# Designing a nanobody against a bacterial TIM barrel protein

The target is a bacterial xylose isomerase-like TIM barrel domain-containing protein.

Target sequence: MRSTRELCAYAKEKGDMPICCEVFDYDIDKKALIGPAHLAARYAKTIREEFDNFGLMVDLSHIPMIHETIEESILPVKEYIIHAHMGNTVIKSPECEAYGDNHPRFGFPNSENDVPELARYLRLLLTIGFLNEKTRPIVSFEVKPWKDEWPEAVIANAKRTLNLAWELV

Starting nanobody, numbered sequentially along the chain: QVQLVESGGGLVQPGGSLRLSCAASRSIDDIEYLGWYRQAPGKERESVASHLNNDLTFYADSVKGRFTISRDNAKNTVYLQMNSLKPEDTAVYYCTTIEFDESEFSWGQGTQVTVSS

Computed backbone of the complex, before any changes:
């Protein structure tokens, strides 16, 4: 909590910059484990009472890792989201090299996220008003190649997955 | 904090039907999300069916065409009609809500559904 306040104050002083804390992120405040969405919402609410430049980043890839559904992870924090990542994870195959927080491509074998999951995520972000034409929100891929995968092929797969997901929204 | 009570679970043969009810302690007109989740032994809790903003309905692929979520606002009750039940549908079923101005889901205590010969 104190470290986040200090960063928010400093960022405002130096140019009114936003401070973004990732749900399930240890980098900004190692004393505050922000895993479950309701705890992240409580944390963000407390900071926002003092600083208006604080927000949360949500990541489709982390949602299965904290054992929440997409709605469970997004709805409690909807007012605080300022950045969204789209990605994948493997949580059911510990022997996999891409197991855990390792961001394999969408549709990676034994992974959690493909077109249906991305579509559900995007629809929810639209419904809560995060995605809209007026504010131009930041939404980014977080995927990387594994084994012999070519980076260009991983990027092409991500774009195809996004296009297909939008058809379902 | 809204209180939720599920009922209507039980033992049923494959191919049978059950209707689950979730009684809310106050009006459900202003609830952002109404959902049914289930948890089978040794598995993670999963979303089965939900209604967002009184407008959008979601069904898990495993239950599409067999399950129907509905509501009776006058009775403050949410329903899950489950048809063509399969052994794989065996689980504890939970009702959950979140209000527009809240940051925490409310959960019922669950009702057991067992599909077995």
């Amino acid at each position: 909590m104190r470290s986040t306040r200090e960063l928010c104050a400093y960022a405002k002083e130096k140019g009114d910059m936003p401070i973004c804390c990732e749900v399930f992120d240890y980098d900004i405040d190692k004393k505050a484990l922000i895993g479950p969405a309701h705890l992240a919402a409580r944390y963000a609410k407390t900071i926002r009472e003092e600083f208006d430049n604080f927000g949360l980043m949500v990541d489709l890839s982390h949602i299965p890792m904290i054992h929440e559904t997409i709605e469970e992870s997004i709805l409690p924090v909807k007012e605080y989201i300022i950045h969204a990542h789209m990605g994948n994870t493997v949580i059911k195959s510990p022997e996999c090299e891409a197991y855990g927080d390792n961001h394999p491509r969408f549709g990676f074998p034994n992974s959690e996220n493909d077109v249906p999951e991305l579509a559900r995520y995007l629809r929810l972000l639209l419904t809560i008003g995060f995605l809209n034409e007026k504010t131009r929100p930041i939404v980014s891929f977080e995927v990387k190649p594994w084994k012999d995968e070519w980076p260009e092929a991983v990027i092409a797969n991500a774009k195809r997955t996004l296009n297909l997901a939008w058809e379902l929204v | 904090q809204v209180q939720l009570v599920e009922s209507g679970g039980g033992l049923v043969q494959p191919g049978g039907s059950l209707r689950l009810s979730c009684a809310a302690s106050r009006s459900i007109d202003d609830i952002e999300y109404l959902g049914w989740y289930r948890q089978a032994p040794g598995k993670e809790r999963e979303s089965v069916a939900s209604h967002l903003n009184n407008d959008l309905t979601f069904y898990a692929d495993s239950v599409k065409g067999r399950f129907t979520i509905s509501r009776d606002n006058a009775k403050n009750t949410v329903y899950l009609q489950m048809n063509s039940l399969k052994p794989e549908d065996t689980a504890v079923y939970y009702c959950t809500t979140i209000e527009f101005d809240e940051s925490e889901f409310s959960w019922g205590q669950g009702t057991q559904v067992t599909v077995s010969s």

All structures and binding outcomes here are computed predictions, not measurements.

## The CDRs around target Leu75 and Arg123

Predicted effect on affinity, Y33H/F58L/S103K: strongly detrimental. In the starting design, our first reference, binder Tyr33 rests against target Glu71 and Leu75, Phe58 against Arg120, and Ser103 against Pro76. The candidate has no reliable pose. Shrinking both aromatic side chains may cost packing, but the substitutions cannot be judged separately.

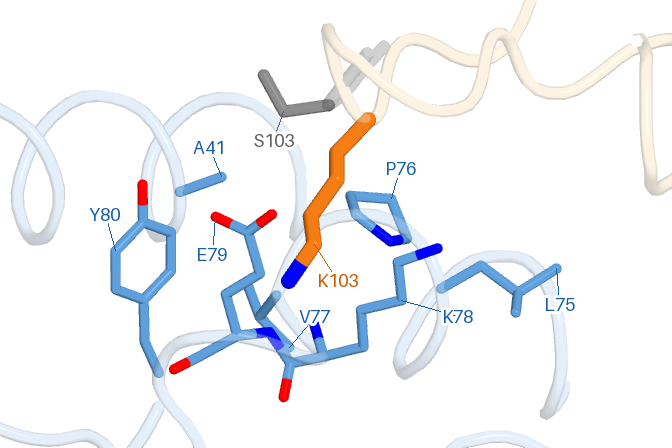
S103K laid onto the reference pose near target Pro76 and Lys78, with the old side chain gray, the new one orange and target residues blue. Dashes in these pictures mark polar contacts in a single prediction; the text counts only contacts that most of the models share.

L56A in the binder is expected to leave affinity about the same. CDR2's Leu56 lies against target Arg123, which alanine only grazes, and binder Leu52 loses touch with target Leu75. A large side chain seems dispensable at 56, though the reference stays unchanged.

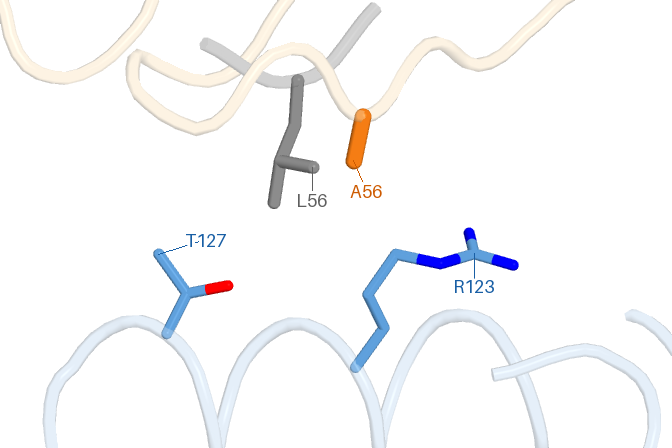
L56A beside target Arg123 and Thr127.

The L56M/F100W/E104D variant is predicted to lose much of its affinity, and its placement is uncertain. In the reference, binder Leu56 meets target Arg123, Phe100's backbone hydrogen-bonds to Lys78, and Glu104 touches His38 and forms a salt bridge with Arg42. The shorter aspartate might miss that bridge, or the bulkier tryptophan might disturb CDR3.

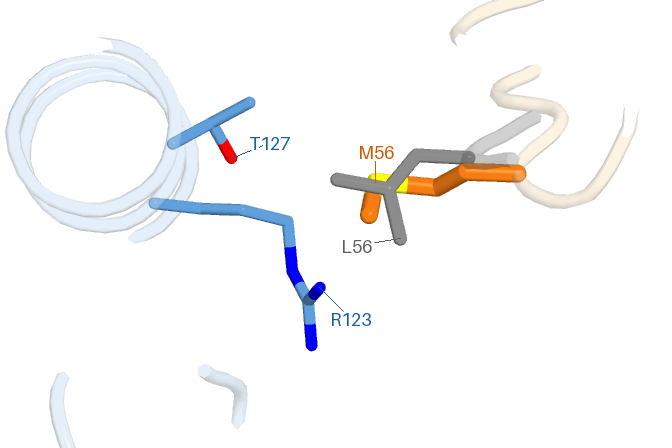
L56M laid onto the reference pose near target Arg123 and Thr127.

The predicted effect of L56A/I98F/S103N on binding is negative, with no dependable pose. Since L56A is tolerated alone, suspicion falls on the CDR3 changes. Binder Ile98 normally sits on target Leu75 and Pro76, and Ser103 shares that proline.

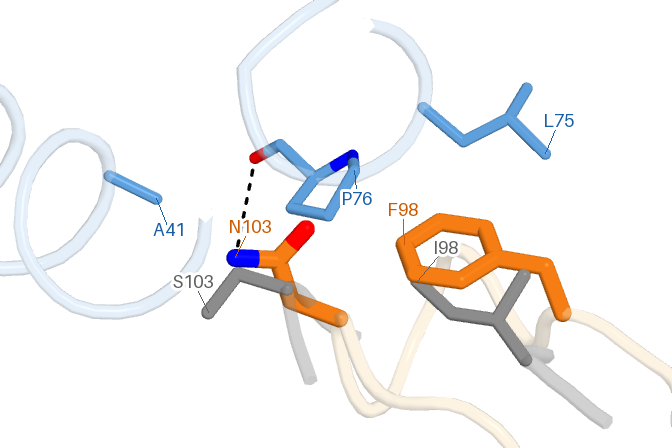
S103N and I98F near target Ala41, Leu75 and Pro76.

For L52R/S103R/F105L, the expected effect on affinity is severely detrimental. Binder Leu52 covers target Leu75, Leu124 and Thr127, Ser103 touches Pro76, and Phe105 spans Glu71, Glu72, Leu75 and Pro76. The candidate cannot be placed reliably, but putting a charge on a largely nonpolar patch and removing a broad ring are both plausible costs.

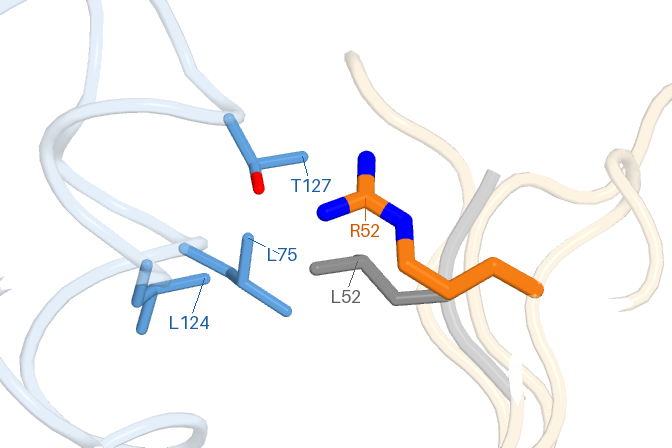
L52R laid onto the reference pose near target Leu75, Leu124 and Thr127.

L52R/L56V/S103N is expected to lower affinity sharply, again without a trustworthy pose. Arginine once more replaces the binder leucine facing target Leu75 and Leu124, this time alongside milder changes opposite Arg123 and Pro76. The repeat casts doubt on Arg52, although both candidates also alter Ser103.

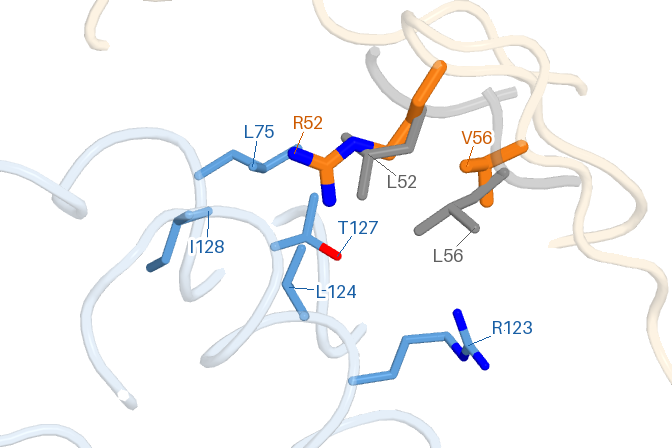
L52R and L56V laid onto the reference pose near target Leu75, Arg123, Leu124 and Thr127.

The F58W/I98E/S103N variant is predicted to bind far more weakly, and its position is unresolved. It enlarges the binder ring facing target Arg120 and changes two residues that touch Pro76. Glutamate at 98 looks ill suited, since it offers a charge to the nonpolar Leu75 and Pro76.

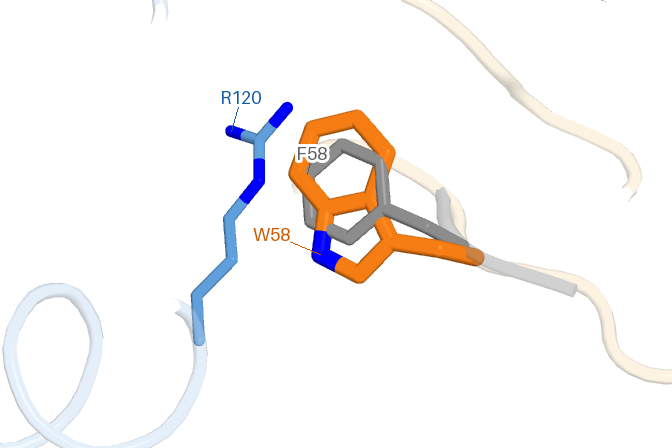
F58W laid onto the reference pose beside target Arg120.

## CDR1 and CDR2 along the target helices

The modelled effect of E32L/L52Y/L56A on binding is positive, and this candidate becomes the reference. Binder Tyr52 keeps leucine's contacts with target Leu124 and Thr127, and trades Leu75 for packing and a hydrogen bond with Glu71. A ring with a polar tip plausibly suits this mixed surface.

In CDR1, Leu32 gives up glutamate's salt bridge to target Lys78 but still lies against Lys78 and Leu75, and now reaches Thr127. Binder Ala56 rests on Arg123, and Glu102 gains a backbone hydrogen bond to Lys78. L56A is neutral alone, so the other two substitutions probably matter more.

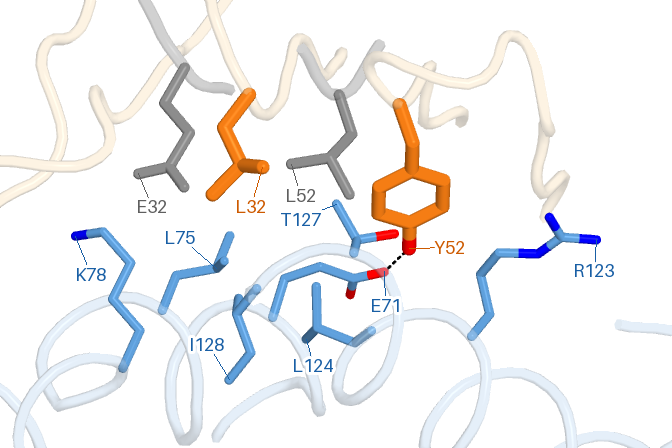
L52Y and E32L among target Glu71, Leu75, Lys78, Leu124 and Thr127.

Predicted effect on affinity, N53L/I98W: beneficial, so both are carried forward. Binder position 53 only brushes target Thr127 before and after, whereas Trp98 covers Leu75 and Pro76 where isoleucine now reached only Leu75. Elsewhere, binder Ser50 gains a hydrogen bond to target Arg120 and Phe58 reaches Ala119, while Glu102 loses its bond to Lys78. Broader nonpolar cover from tryptophan is a likely, though unisolated, explanation.

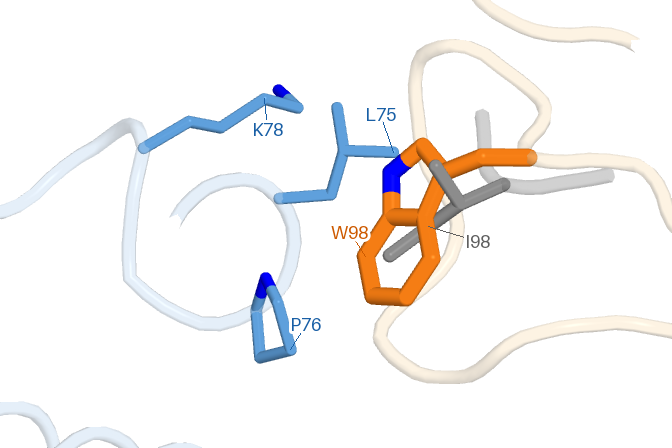
I98W beside target Leu75, Pro76 and Lys78.

Y33N in the binder is expected to lower affinity greatly, leaving no convincing pose. Here a single substitution is responsible. Tyr33 lays its ring against target Glu71 and Leu75, and the small, polar asparagine presumably cannot replace that surface.

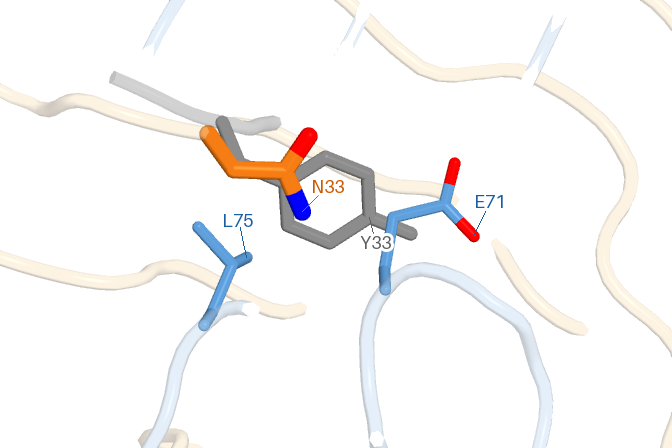
Y33N beside target Glu71 and Leu75.

The N54G variant is predicted to gain affinity and takes over as the reference. Binder Asn54 touches target Arg123 and hydrogen-bonds to Thr127, while glycine makes no lasting contact. The contacts do not explain the gain; glycine may simply let CDR2 turn more comfortably.

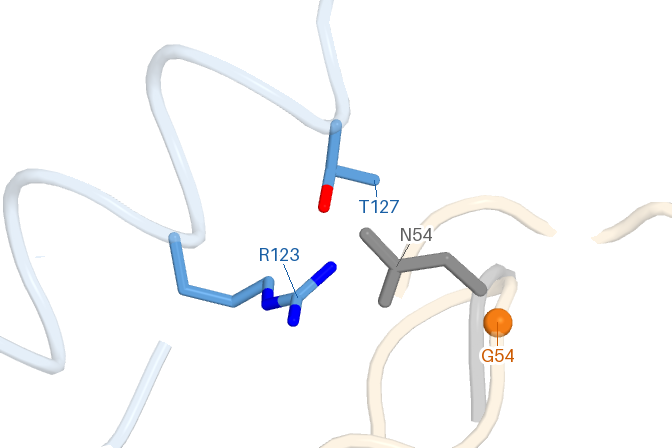
N54G near target Arg123 and Thr127.

## The faces around target Glu71, Lys78 and Arg120

The computed effect of F58Y/F100W/F105Y on binding is strongly negative, with no reliable placement. Binder Phe58 now lies on target Ala119, Arg120 and Arg123, Phe105 lies on Glu71, Glu72 and Leu75, and Phe100's backbone bonds to Lys78. All three stay aromatic, so aromaticity alone is apparently not enough. Added hydroxyls or bulk may be hard to accommodate.

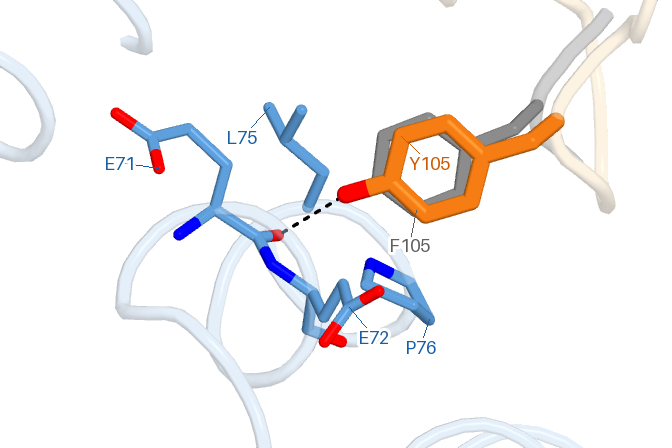
F105Y near target Glu71, Glu72, Leu75 and Pro76.

With S50D/Y52R/W98F, the expected effect on affinity is very detrimental, and the pose is uncertain. Binder Ser50 hydrogen-bonds to target Glu71 and Arg120, so aspartate could be repelled by one even as the other attracts it. The candidate also removes Tyr52, which bonds to Glu71, and shrinks the ring covering Leu75, Pro76 and Lys78.

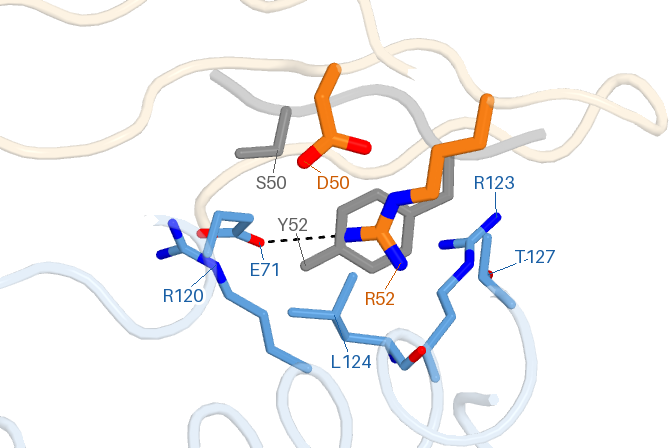
Y52R and S50D near target Glu71, Arg120, Arg123 and Leu124.

Y33L/S50K is expected to lower affinity steeply, and the nanobody is modelled in a different pose. Binder Leu33 only grazes target Trp150, where tyrosine lay on Glu71 and Leu75. Lys50 finds no stable partner to replace serine's hydrogen bonds. Losing the ring at 33 may again be costly, and lysine may be too long for serine's place.

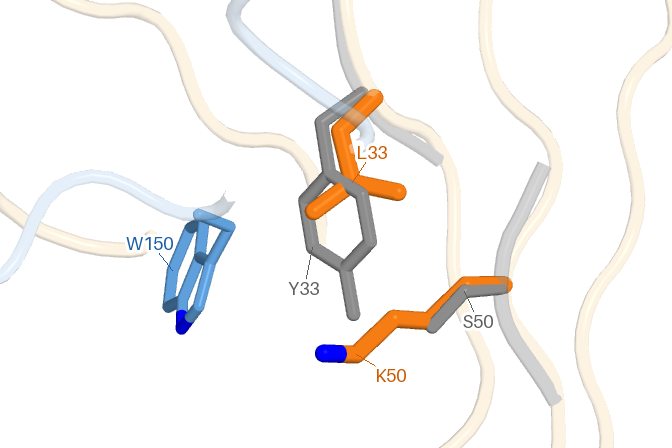
Y33L and S50K with target Trp150, the old binder laid onto the new pose.

The I31D/L34S/F100D variant is predicted to gain affinity and becomes the reference. Binder Asp100 forms a salt bridge with target Lys78, replacing phenylalanine's backbone hydrogen bond. Binder Leu32 regains Thr127, while Trp98 lets go of Lys78. The charge pair is an appealing explanation, but CDR1 positions 31 and 34, which make no steady target contact before or after, could contribute through loop shape.

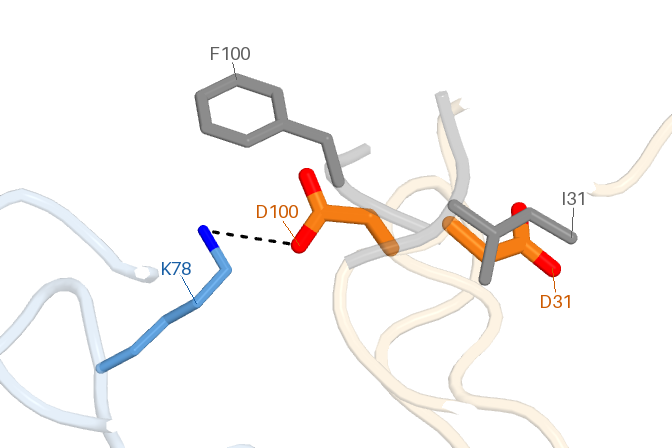
F100D and I31D, with target Lys78.

The predicted effect of Y52K/F58R/F105Y on binding is heavily negative, and no pose is dependable. Binder Tyr52 and Phe58 both touch target Arg123, and Phe58 also touches Arg120, so positive replacements could be repelled. Tyr105 adds a hydroxyl to the binder ring resting on Glu72, Leu75 and Pro76.

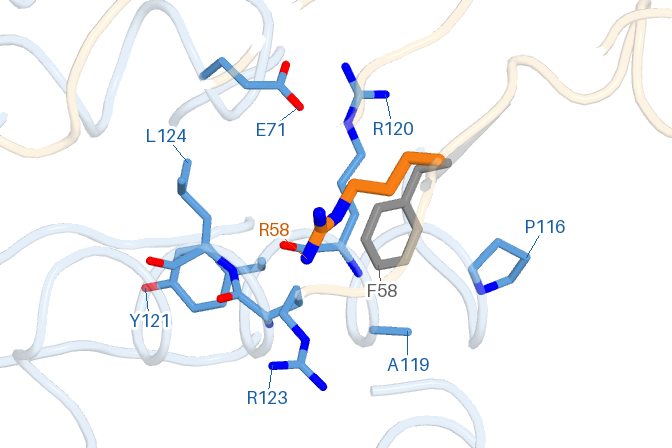
F58R laid onto the reference pose near target Ala119, Arg120 and Arg123.

Predicted effect on affinity, F58E: detrimental. Binder Glu58 still touches target Arg120 but loses Ala119 and Arg123, and forms no salt bridge. Binder Leu32 also slips off Thr127. Despite the nearby arginines, this site appears to value phenylalanine's flat, nonpolar surface over an opposite charge.

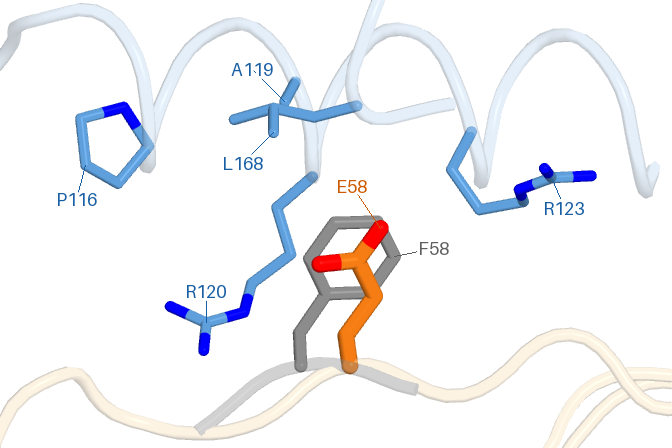
F58E near target Ala119, Arg120 and Arg123.

L53I/F58H/F105Y is expected to lower affinity greatly, with no reliable pose. Binder Leu53 hardly reaches target Thr127, so the likelier causes are the smaller, more polar ring facing Arg120 and the added hydroxyl at 105. Every candidate with F105Y also changes Phe58, so their effects remain entangled.

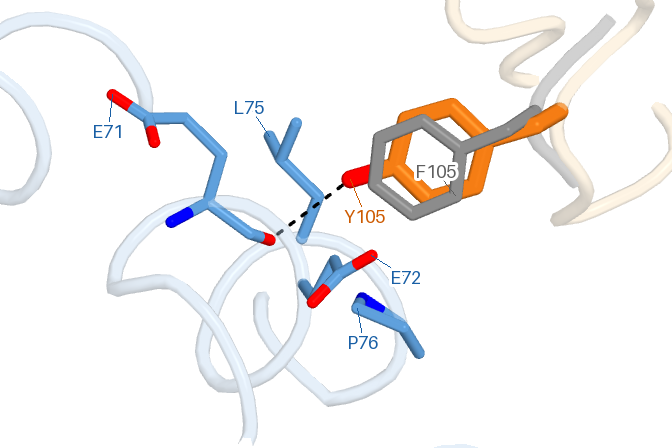
F105Y beside target Glu71, Glu72, Leu75 and Pro76.

## What the target wants from a binder

The best design carries I31D/E32L/L34S/L52Y/N53L/N54G/L56A/I98W/F100D. It is predicted to bind far better than the start, with a confidently modelled interface.

Final sequence: QVQLVESGGGLVQPGGSLRLSCAASRSIDDDLYSGWYRQAPGKERESVASHYLGDATFYADSVKGRFTISRDNAKNTVYLQMNSLKPEDTAVYYCTTWEDDESEFSWGQGTQVTVSS

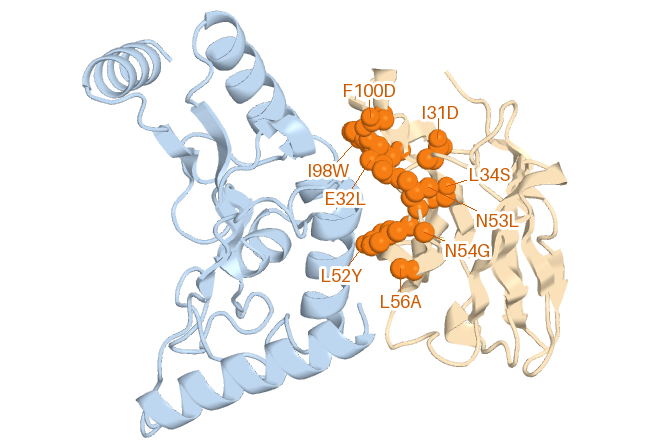
The final complex, with the target pale blue, the binder pale orange and side chains that differ from the start as orange spheres.

The predictions favor nonpolar cover around target Leu75 and Pro76, supplied by binder Leu32, Tyr33, Trp98 and Phe105. On the helix bearing target Arg120 and Arg123, they favor phenylalanine at binder position 58, while alanine suffices at 56. Tyr33 and Phe58 have the clearest support, because replacing either alone lowers predicted affinity.

The favored polar residues have specific partners: binder Ser50 and Tyr52 hydrogen-bond to target Glu71, and Asp100 pairs with Lys78. In the framework, Tyr37 bonds to target Thr69, Ser47 to Arg120, and Arg45 pairs with Glu72. Binder Asp61 sits near the like-charged target Glu117, an untested possible weakness. At binder position 54, glycine is preferred even at the cost of a hydrogen bond.

The predictions argue against removing the ring at 33 or putting a charge at 58. More tentatively, since these changes only appear in combinations, they disfavor charges at 50, 52 and 98, and replacing Ser103 or Phe105.